# Mutating a minibinder against ribosomal protein bS6

The surface covered by this binder consisted of a largely hydrophobic patch of β-sheet, an exposed strand at the sheet's edge, and a neighboring loop carrying a phenylalanine and a proline. It belonged to the small ribosomal subunit protein bS6 from Chloroflexota.

Target sequence: MSERIRNYELIMALSPVANDDEASNILEGISGYIKEQGGDIEEQEIWGIRRLSFPVDDFHEGNYVRTLLKMNSLKTQEFNKILEANQEVLIHMITKVS

Starting minibinder, 85 residues: PSEEERNRRRLEAFIRRLEAAGPDGAVPMPLDDPMFAVYQLSKTFRVELELDERRRIITLTLRRGGEEYRYNILVVTEEEYAELQ

Predicted structure:
Amino acid sequence: MSERIRNYELIMALSPVANDDEASNILEGISGYIKEQGGDIEEQEIWGIRRLSFPVDDFHEGNYVRTLLKMNSLKTQEFNKILEANQEVLIHMITKVS
Amino acid sequence: PSEEERNRRRLEAFIRRLEAAGPDGAVPMPLDDPMFAVYQLSKTFRVELELDERRRIITLTLRRGGEEYRYNILVVTEEEYAELQ
């Protein structure tokens, strides 16, 4: 409906000390934000605990999640900042899919 | 060497590889390399990534003020990357 809606792939490494319920809550919060901005979740894959190739906040592992989503391209900068501010998201990478 | 110095050296090597490939080349990388680069470069640049799924090419665009840099990354699996070494 919005002429600025685009497809994105989001890869996140979540805090490895978050248990399954806590990780689910984190993901639900992120999904809620996307939907509030008029987007939608197409797929979400939990890859599980994997080693980080560099330490982040003294963690050497992260819980990797891949999300395919639709989002207004004008909102991606704000979304990046929201993810950067979330202590439970160690690293993330948003890639526009063409 | 300090963690900061190791990260700096890794990022410099990453950029040199991209620059050596030029605008028509693409640097093969496993997932961890672009994620590291995005983490570090986002401290200074606005970082944009666009994947051409058909070619498996990510275009990495860095913007800061009036400056813009573009690089191409070939997305490979860990197995494929190991075979290239």
């Amino acid at each position: 409906m919005s002429e600025r809606i685009r497809n994105y792939e989001l890869i996140m490494a979540l805090s490895p000390v978050a248990n399954d319920d806590e990780a689910s809550n984190i993901l639900e919060g992120i999904s809620g934000y996307i939907k509030e901005q008029g987007g939608d979740i197409e797929e979400q894959e939990i890859w599980g605990i994997r080693r980080l190739s560099f330490p982040v906040d003294d963690f050497h592992e992260g819980n990797y999640v891949r999300t395919l989503l639709k989002m207004n391209s004008l909102k991606t900068q704000e979304f990046n900042k929201i993810l950067e501010a979330n202590q439970e998201v160690l690293i993330h990478m948003i890639t526009k899919v063409s | 060497p300090s963690e900061e110095e190791r990260n700096r050296r890794r990022l410099e090597a990453f950029i040199r590889r991209l620059e050596a490939a030029g605008p028509d080349g693409a640097v093969p990388m496993p997932l961890d390399d672009p994620m590291f680069a995005v983490y570090q470069l986002s401290k200074t640049f606005r970082v944009e990534l666009e994947l051409d799924e058909r070619r498996r090419i990510i275009t990495l665009t860095l913007r800061r003020g009036g400056e813009e840099y573009r690089y191409n990354i070939l997305v490979v699996t860990e197995e494929e990357y190991a075979e290239l070494q």

In the starting design, the binder's second helix lay across target sheet residues I11, W47, I91 and M93 and reached S53 and F54 in the loop. Its first helix hydrogen-bonded to target S53 through R10, and its second strand paired with the target's backbone at K96 and S98. All structures and binding outcomes described here were computed rather than measured.

## M35F

Binder M35, in the second helix, nestled among target I11, Y64, I91, H92 and M93. Once M35F was introduced, the design became a far weaker binder in the prediction. It could no longer be placed reliably on the target, perhaps because a rigid ring did not fit where flexible methionine had. The starting design was retained.

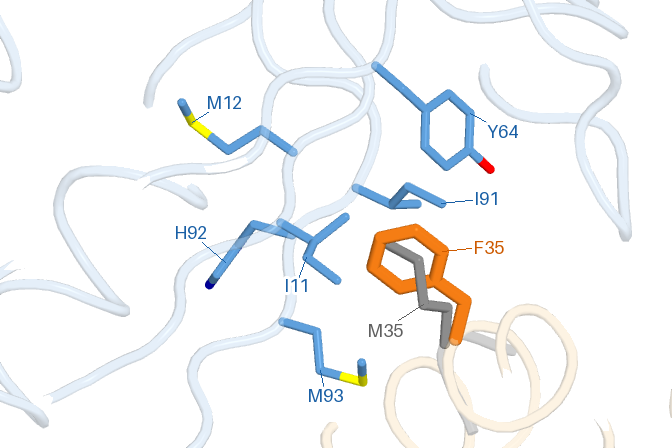
M35F is shown with target I11, M12, Y64, I91, H92 and M93, with the old side chain in gray, the new one in orange and target residues in blue. Throughout, dashed lines are the polar contacts of just the one model drawn; a bond that most other predictions lack is treated as absent in the text.

## E3Q

Binder E3, in the first helix, only grazed target P55. The predicted effect of E3Q on binding was favorable. Glutamine settled against P55, plausibly because a neutral amide is easier than a charged carboxylate to hold against a nonpolar ring. E3Q was carried forward.

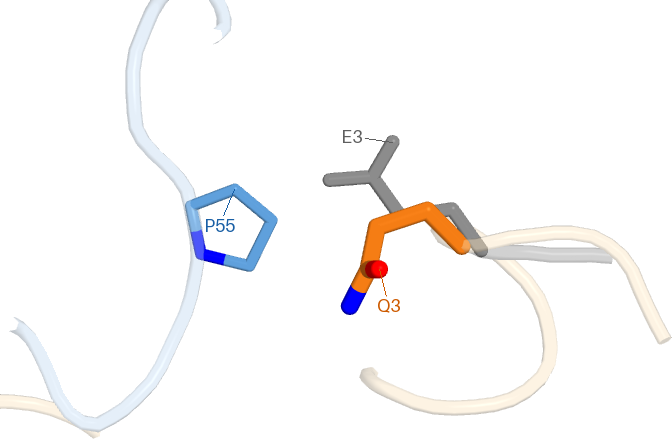
E3Q is shown beside target P55.

## E83A

Binder E83, in the third helix, had no lasting contact with the target. Applied to the best design so far, E83A was predicted to disfavor binding strongly. No dependable bound arrangement emerged, and the contacts did not explain why. Glutamate may have supported the binder's own fold, and it was kept.

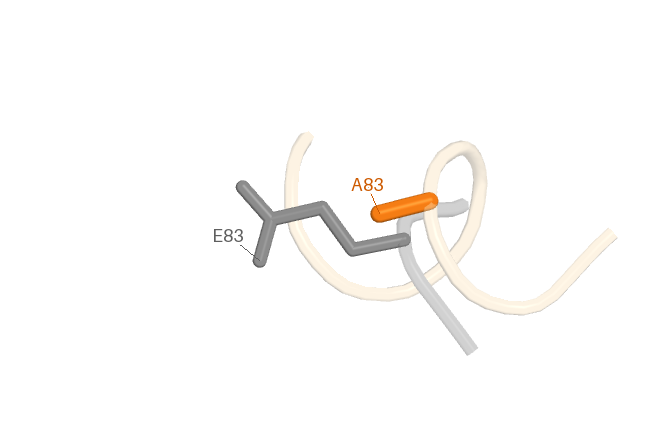
E83A is shown with no target residue near enough to draw.

## L51N

Binder L51, in the second strand, formed backbone hydrogen bonds with target K96 and S98. With L51N, the binder was predicted to be far looser than the best design so far. Yet asparagine kept the pairing, touched target T95 and added a backbone hydrogen bond to S98, so the contacts alone did not account for the loss. Asparagine is polar and a poor strand former, and may have destabilized this part of the binder. Leucine stayed.

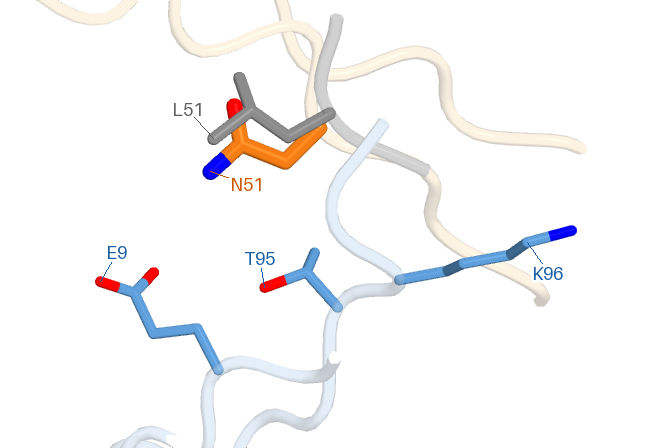
L51N is shown with target E9, T95 and K96.

## Q3A

The binder's newly acquired Q3 rested against target P55. The binder with Q3A was a weaker predicted hit than the best design so far. Alanine made no persistent target contact. This suggested that removing the original charge was not enough, and that the side chain also needed the length to reach the proline. Q3 was retained.

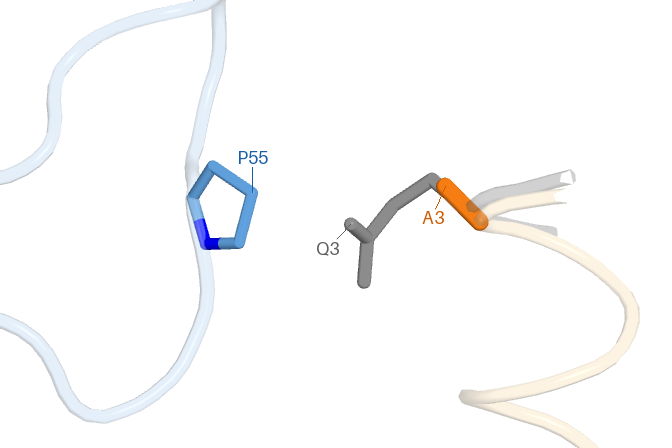
Q3A is shown beside target P55.

## A37L

Binder A37 sat in the second helix without consistently touching the target. The computed consequence of A37L was strengthened binding. Leucine made no regular target contact either, but its neighbors shifted: binder D32 gained a hydrogen bond to target Y64, binder P34 met target M93, and binder M35 lost contact with Y64. The larger side chain may have acted indirectly, by adjusting how the helix packed within the binder. A37L was carried forward with E3Q.

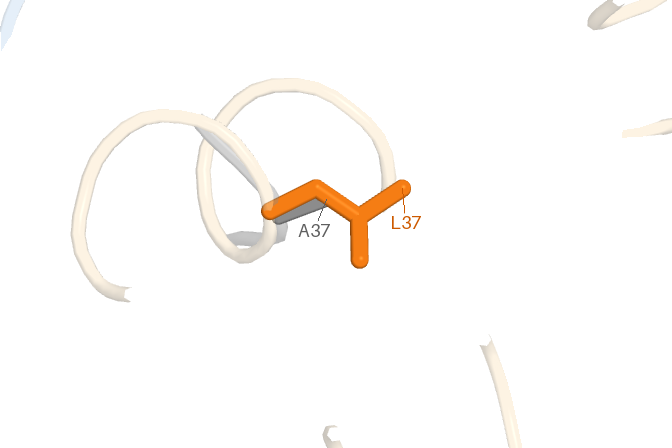
A37L is shown with no target residue within drawing range.

## P34I

Binder P34, in the second helix, now leaned on target M93. Once P34I was introduced, the design became a tighter binder in the model. Isoleucine kept that contact, although the hydrogen bond between binder D32 and target Y64 disappeared. It probably offered the methionine more nonpolar surface, and it also restored the backbone NH that proline lacks. P34I joined E3Q and A37L.

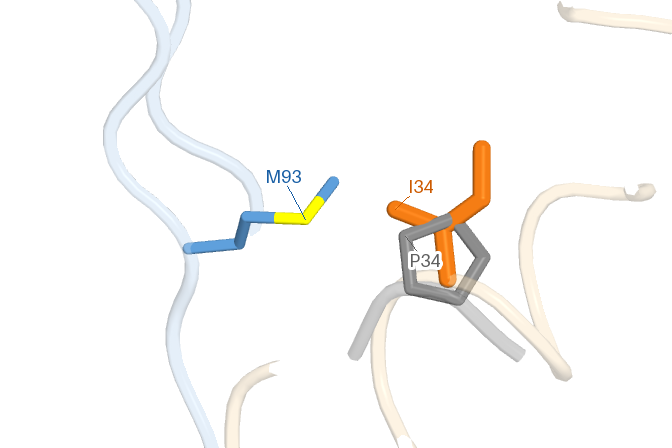
P34I is shown beside target M93.

## E50L

Binder E50, in the second strand, lay against target K96 and hydrogen-bonded to S98. The predicted effect of E50L on binding was neutral. Leucine still touched K96, and while the side-chain hydrogen bond was lost, the backbone of binder L51 gained one to S98. The carboxylate therefore seemed dispensable, but the mutation offered no advantage and was not adopted.

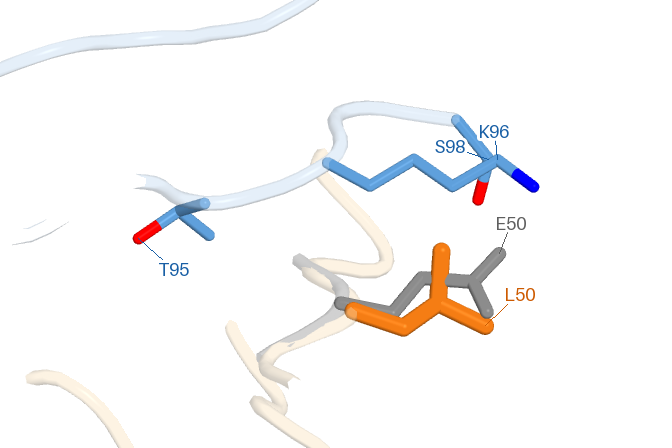
E50L is shown with target T95, K96 and S98.

## F36V

Binder F36, in the second helix, met target F54 in the loop. Applied to the best design so far, F36V disfavored binding in the prediction. Valine still touched F54, but binder R10 and D32 both lost their hold on target S53. A new salt bridge from D32 to target R50 and renewed contact between binder M35 and target Y64 did not compensate. The aromatic ring probably helped seat the whole loop, and F36 was kept.

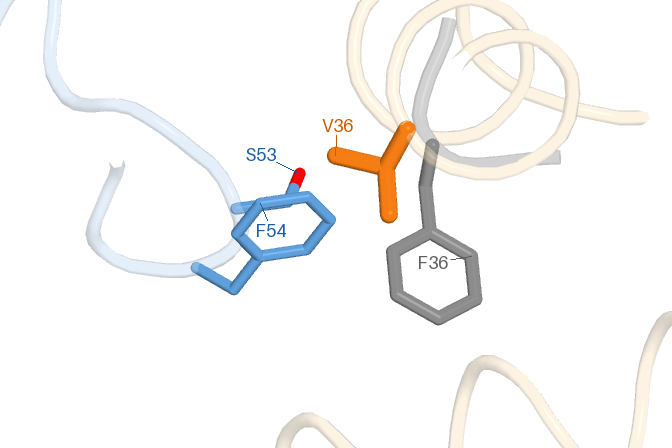
F36V is shown with target S53 and F54.

## E50R

E50R reversed the charge of the binder glutamate that contacted target K96 and S98. The resulting binder was predicted to be on par with the best design so far. Arginine only brushed target T95, K96 and S98, while binder L51 again gained a backbone hydrogen bond to S98. Backbone pairing apparently held the strand in place regardless. The mutation was set aside.

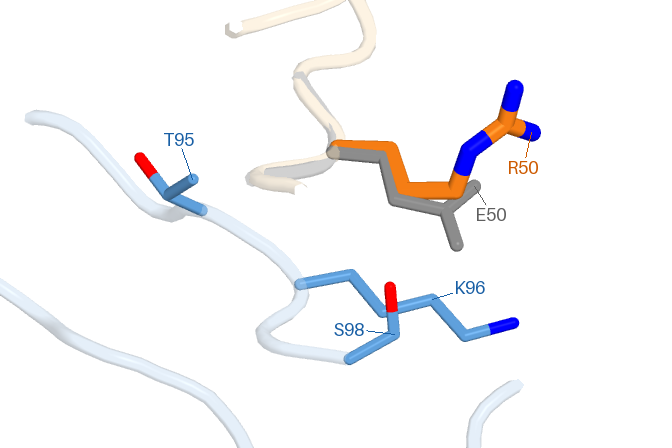
E50R is shown with target T95, K96 and S98.

## L49M

Binder L49, in the second strand, pressed against target M93 and T95 and paired with the backbone of K96. The binder with L49M was a comparable predicted hit to the best design so far. Methionine reproduced all these contacts, as might be expected of a nonpolar side chain of similar size. Leucine remained.

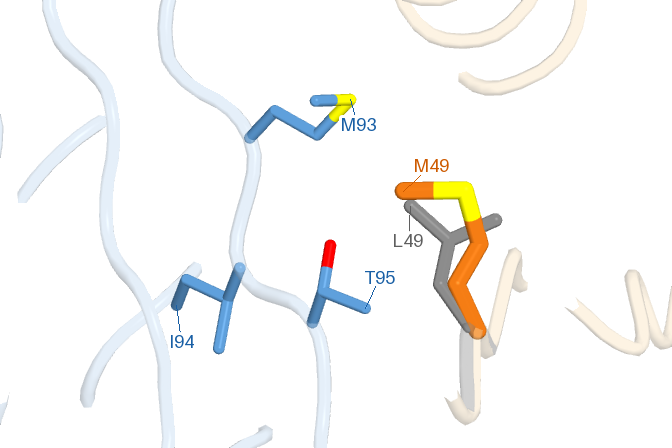
L49M is shown with target M93, I94 and T95.

## F36L

F36L replaced the binder's ring beside target F54 with an aliphatic side chain larger than valine. The modelled consequence was weakened binding. Leucine reached F54, but binder R10 lost one hydrogen bond to target S53, binder Y39 lost contact with target V56, and binder E53 lost its backbone pairing with target S98. Together with F36V, this suggested that hydrophobicity alone could not replace phenylalanine's size and flat shape. F36 stayed.

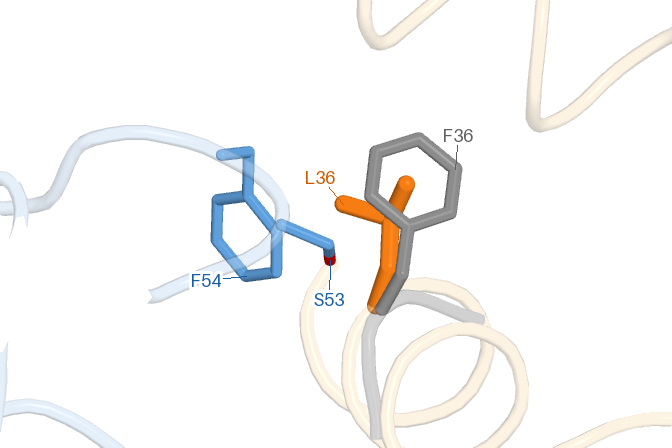
F36L is shown with target S53 and F54.

## E50D

E50D shortened the binder's acidic side chain next to target K96 and S98. Once it was introduced, the binder was predicted to be neither tighter nor weaker. Aspartate stayed against K96 and formed a salt bridge with it, but gave up the hydrogen bond to S98. Exposed salt bridges often add little because water competes for both partners, which may have applied here. E50D was not kept.

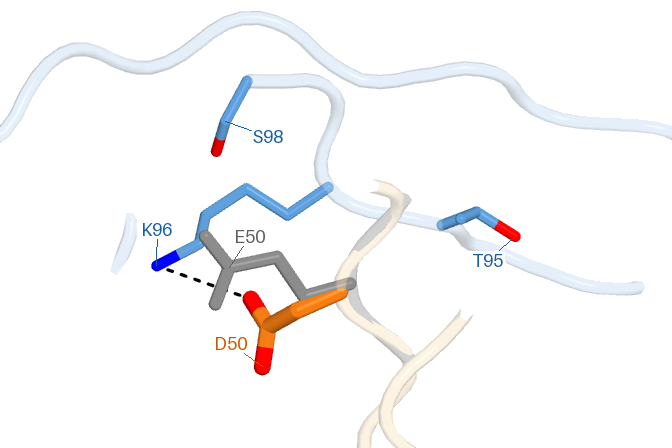
E50D is shown with target T95, K96 and S98.

## E53G

Binder E53, in a loop, touched target V97 and shared a backbone hydrogen bond with S98. The computed effect of E53G on binding was neutral. Glycine retained only a glancing contact with S98, so these interactions at the end of the target chain probably contributed little. The best design so far was unchanged.

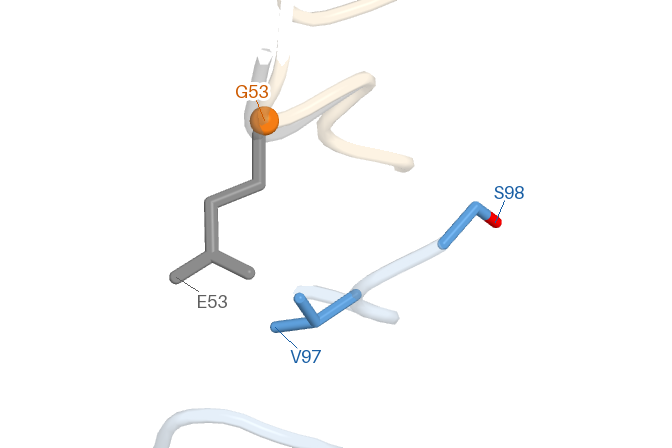
E53G is shown with target V97 and S98.

## Y39I

Binder Y39, in the second helix, bridged target F54 and V56 in the loop and I91 in the sheet. Applied to the best design so far, Y39I was predicted to disfavor binding. Isoleucine kept F54 and I91 but no longer reached V56. A likely reason for the outcome was shape, since a β-branched side chain may fit between F54 and I91 less well than a flat ring. Tyrosine was retained.

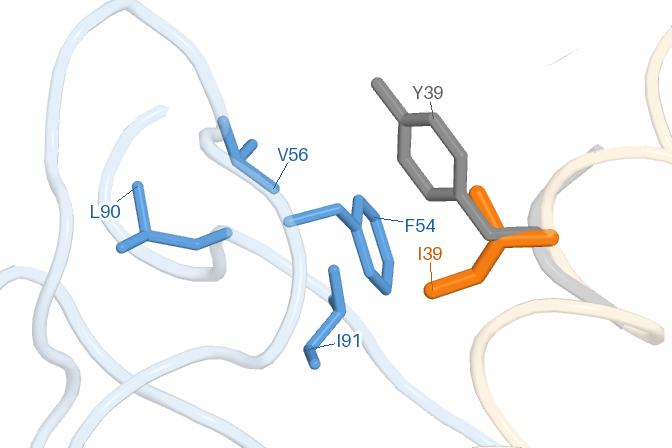
Y39I is shown with target F54, V56, L90 and I91.

## R46E

Binder R46, in the second strand, lay against Q77 in a target helix. With R46E, predicted binding was about level with that of the best design so far. Glutamate also touched Q77, and the backbone of binder V47 gained a hydrogen bond to it. The uncharged glutamine seemed to accept a neighbor of either charge. R46E was not carried forward.

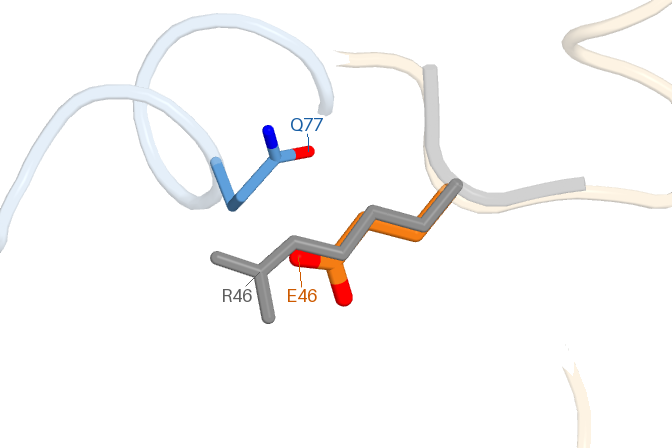
R46E is shown beside target Q77.

## E50K

E50K placed a lysine where the binder's glutamate had contacted target K96 and S98. The binder with this mutation was modelled as a comparable hit to the best design so far. Like arginine, lysine merely skimmed target T95, K96 and S98, and binder L51 gained a backbone hydrogen bond to S98. Any repulsion from K96 was presumably eased by the side chains' freedom to move apart. E50 stayed.

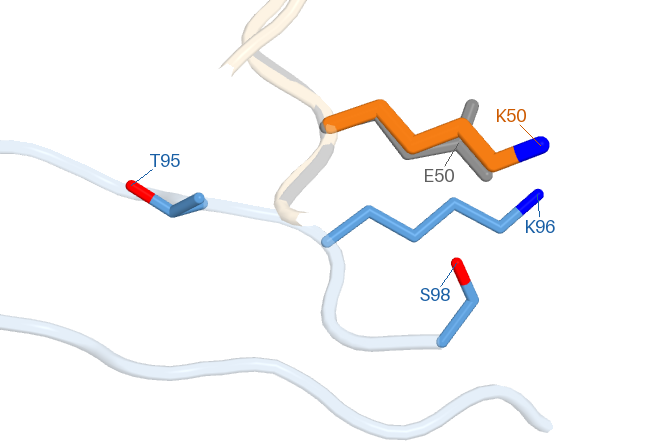
E50K is shown with target T95, K96 and S98.

## D32Y

Binder D32, early in the second helix, rested on target S53. The predicted consequence of D32Y was preserved binding. The tyrosine hydrogen-bonded to target R50, made a backbone hydrogen bond to S53 and lay against Y64. These additions may have been offset by the cost of accommodating a bulky ring, and the mutation was not adopted.

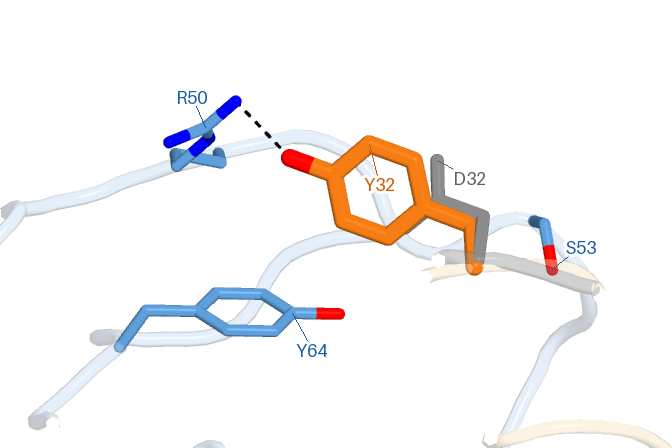
D32Y is shown with target R50, S53 and Y64.

## Y39H

Y39H put a smaller, more polar ring where the binder's tyrosine touched target F54, V56 and I91. Once it was introduced, the binder became neither tighter nor weaker in the prediction. Histidine kept F54 and I91 and lost V56, just as isoleucine had. Their different outcomes therefore pointed to the flat aromatic ring, rather than the V56 contact, as the important feature. Y39 remained.

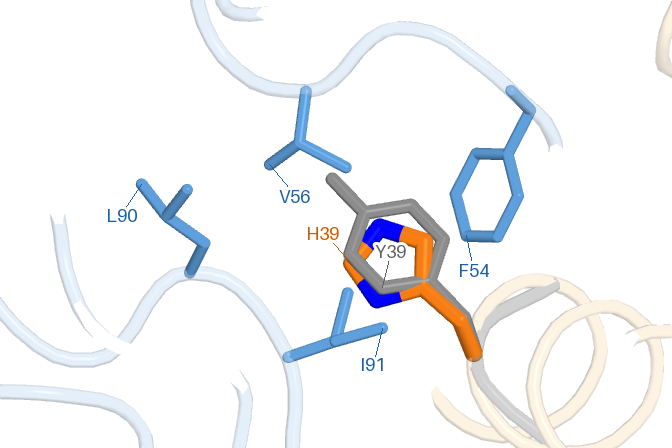
Y39H is shown with target F54, V56, L90 and I91.

## E3Q/P34I/A37L

The best design overall carried E3Q/P34I/A37L. It was predicted to bind far better than the starting design, and its interface was modelled with confidence.

Final sequence: PSQEERNRRRLEAFIRRLEAAGPDGAVPMPLDDIMFLVYQLSKTFRVELELDERRRIITLTLRRGGEEYRYNILVVTEEEYAELQ

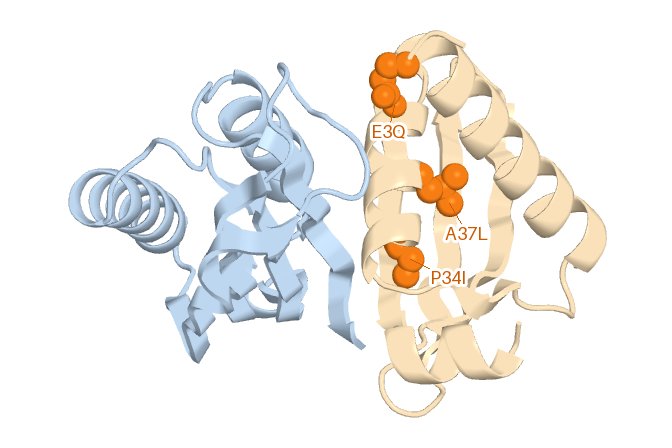
The final complex is shown with the target in pale blue, the binder in pale orange and the side chains that differ from the start as orange spheres.

## What this target wants from a binder

The predictions favored a hydrophobic helix face laid over the target's sheet and adjoining loop. On the binder, that meant flexible methionine at 35 against target I11, I91, H92 and M93, phenylalanine at 36 against target F54, and a ring, either tyrosine or histidine, at 39. Isoleucine was preferred to proline at binder position 34, beside target M93. Around this core, the models favored glutamine at binder position 3, neutral and long enough to reach target P55, and leucine at 37, which seemed to help indirectly.

The other anchor was backbone pairing with target K96 and S98, for which the predictions favored leucine at binder position 51 and accepted leucine or methionine at 49. Binder positions 32, 46, 50 and 53 tolerated every substitution tried, and extra hydrogen bonds or a salt bridge there brought no predicted gain.

The predictions argued against phenylalanine at binder position 35, smaller aliphatic side chains at 36 or 39, asparagine at 51 and alanine at 3. They also argued against alanine at 83, which showed that a binder residue away from the interface was not necessarily free to change.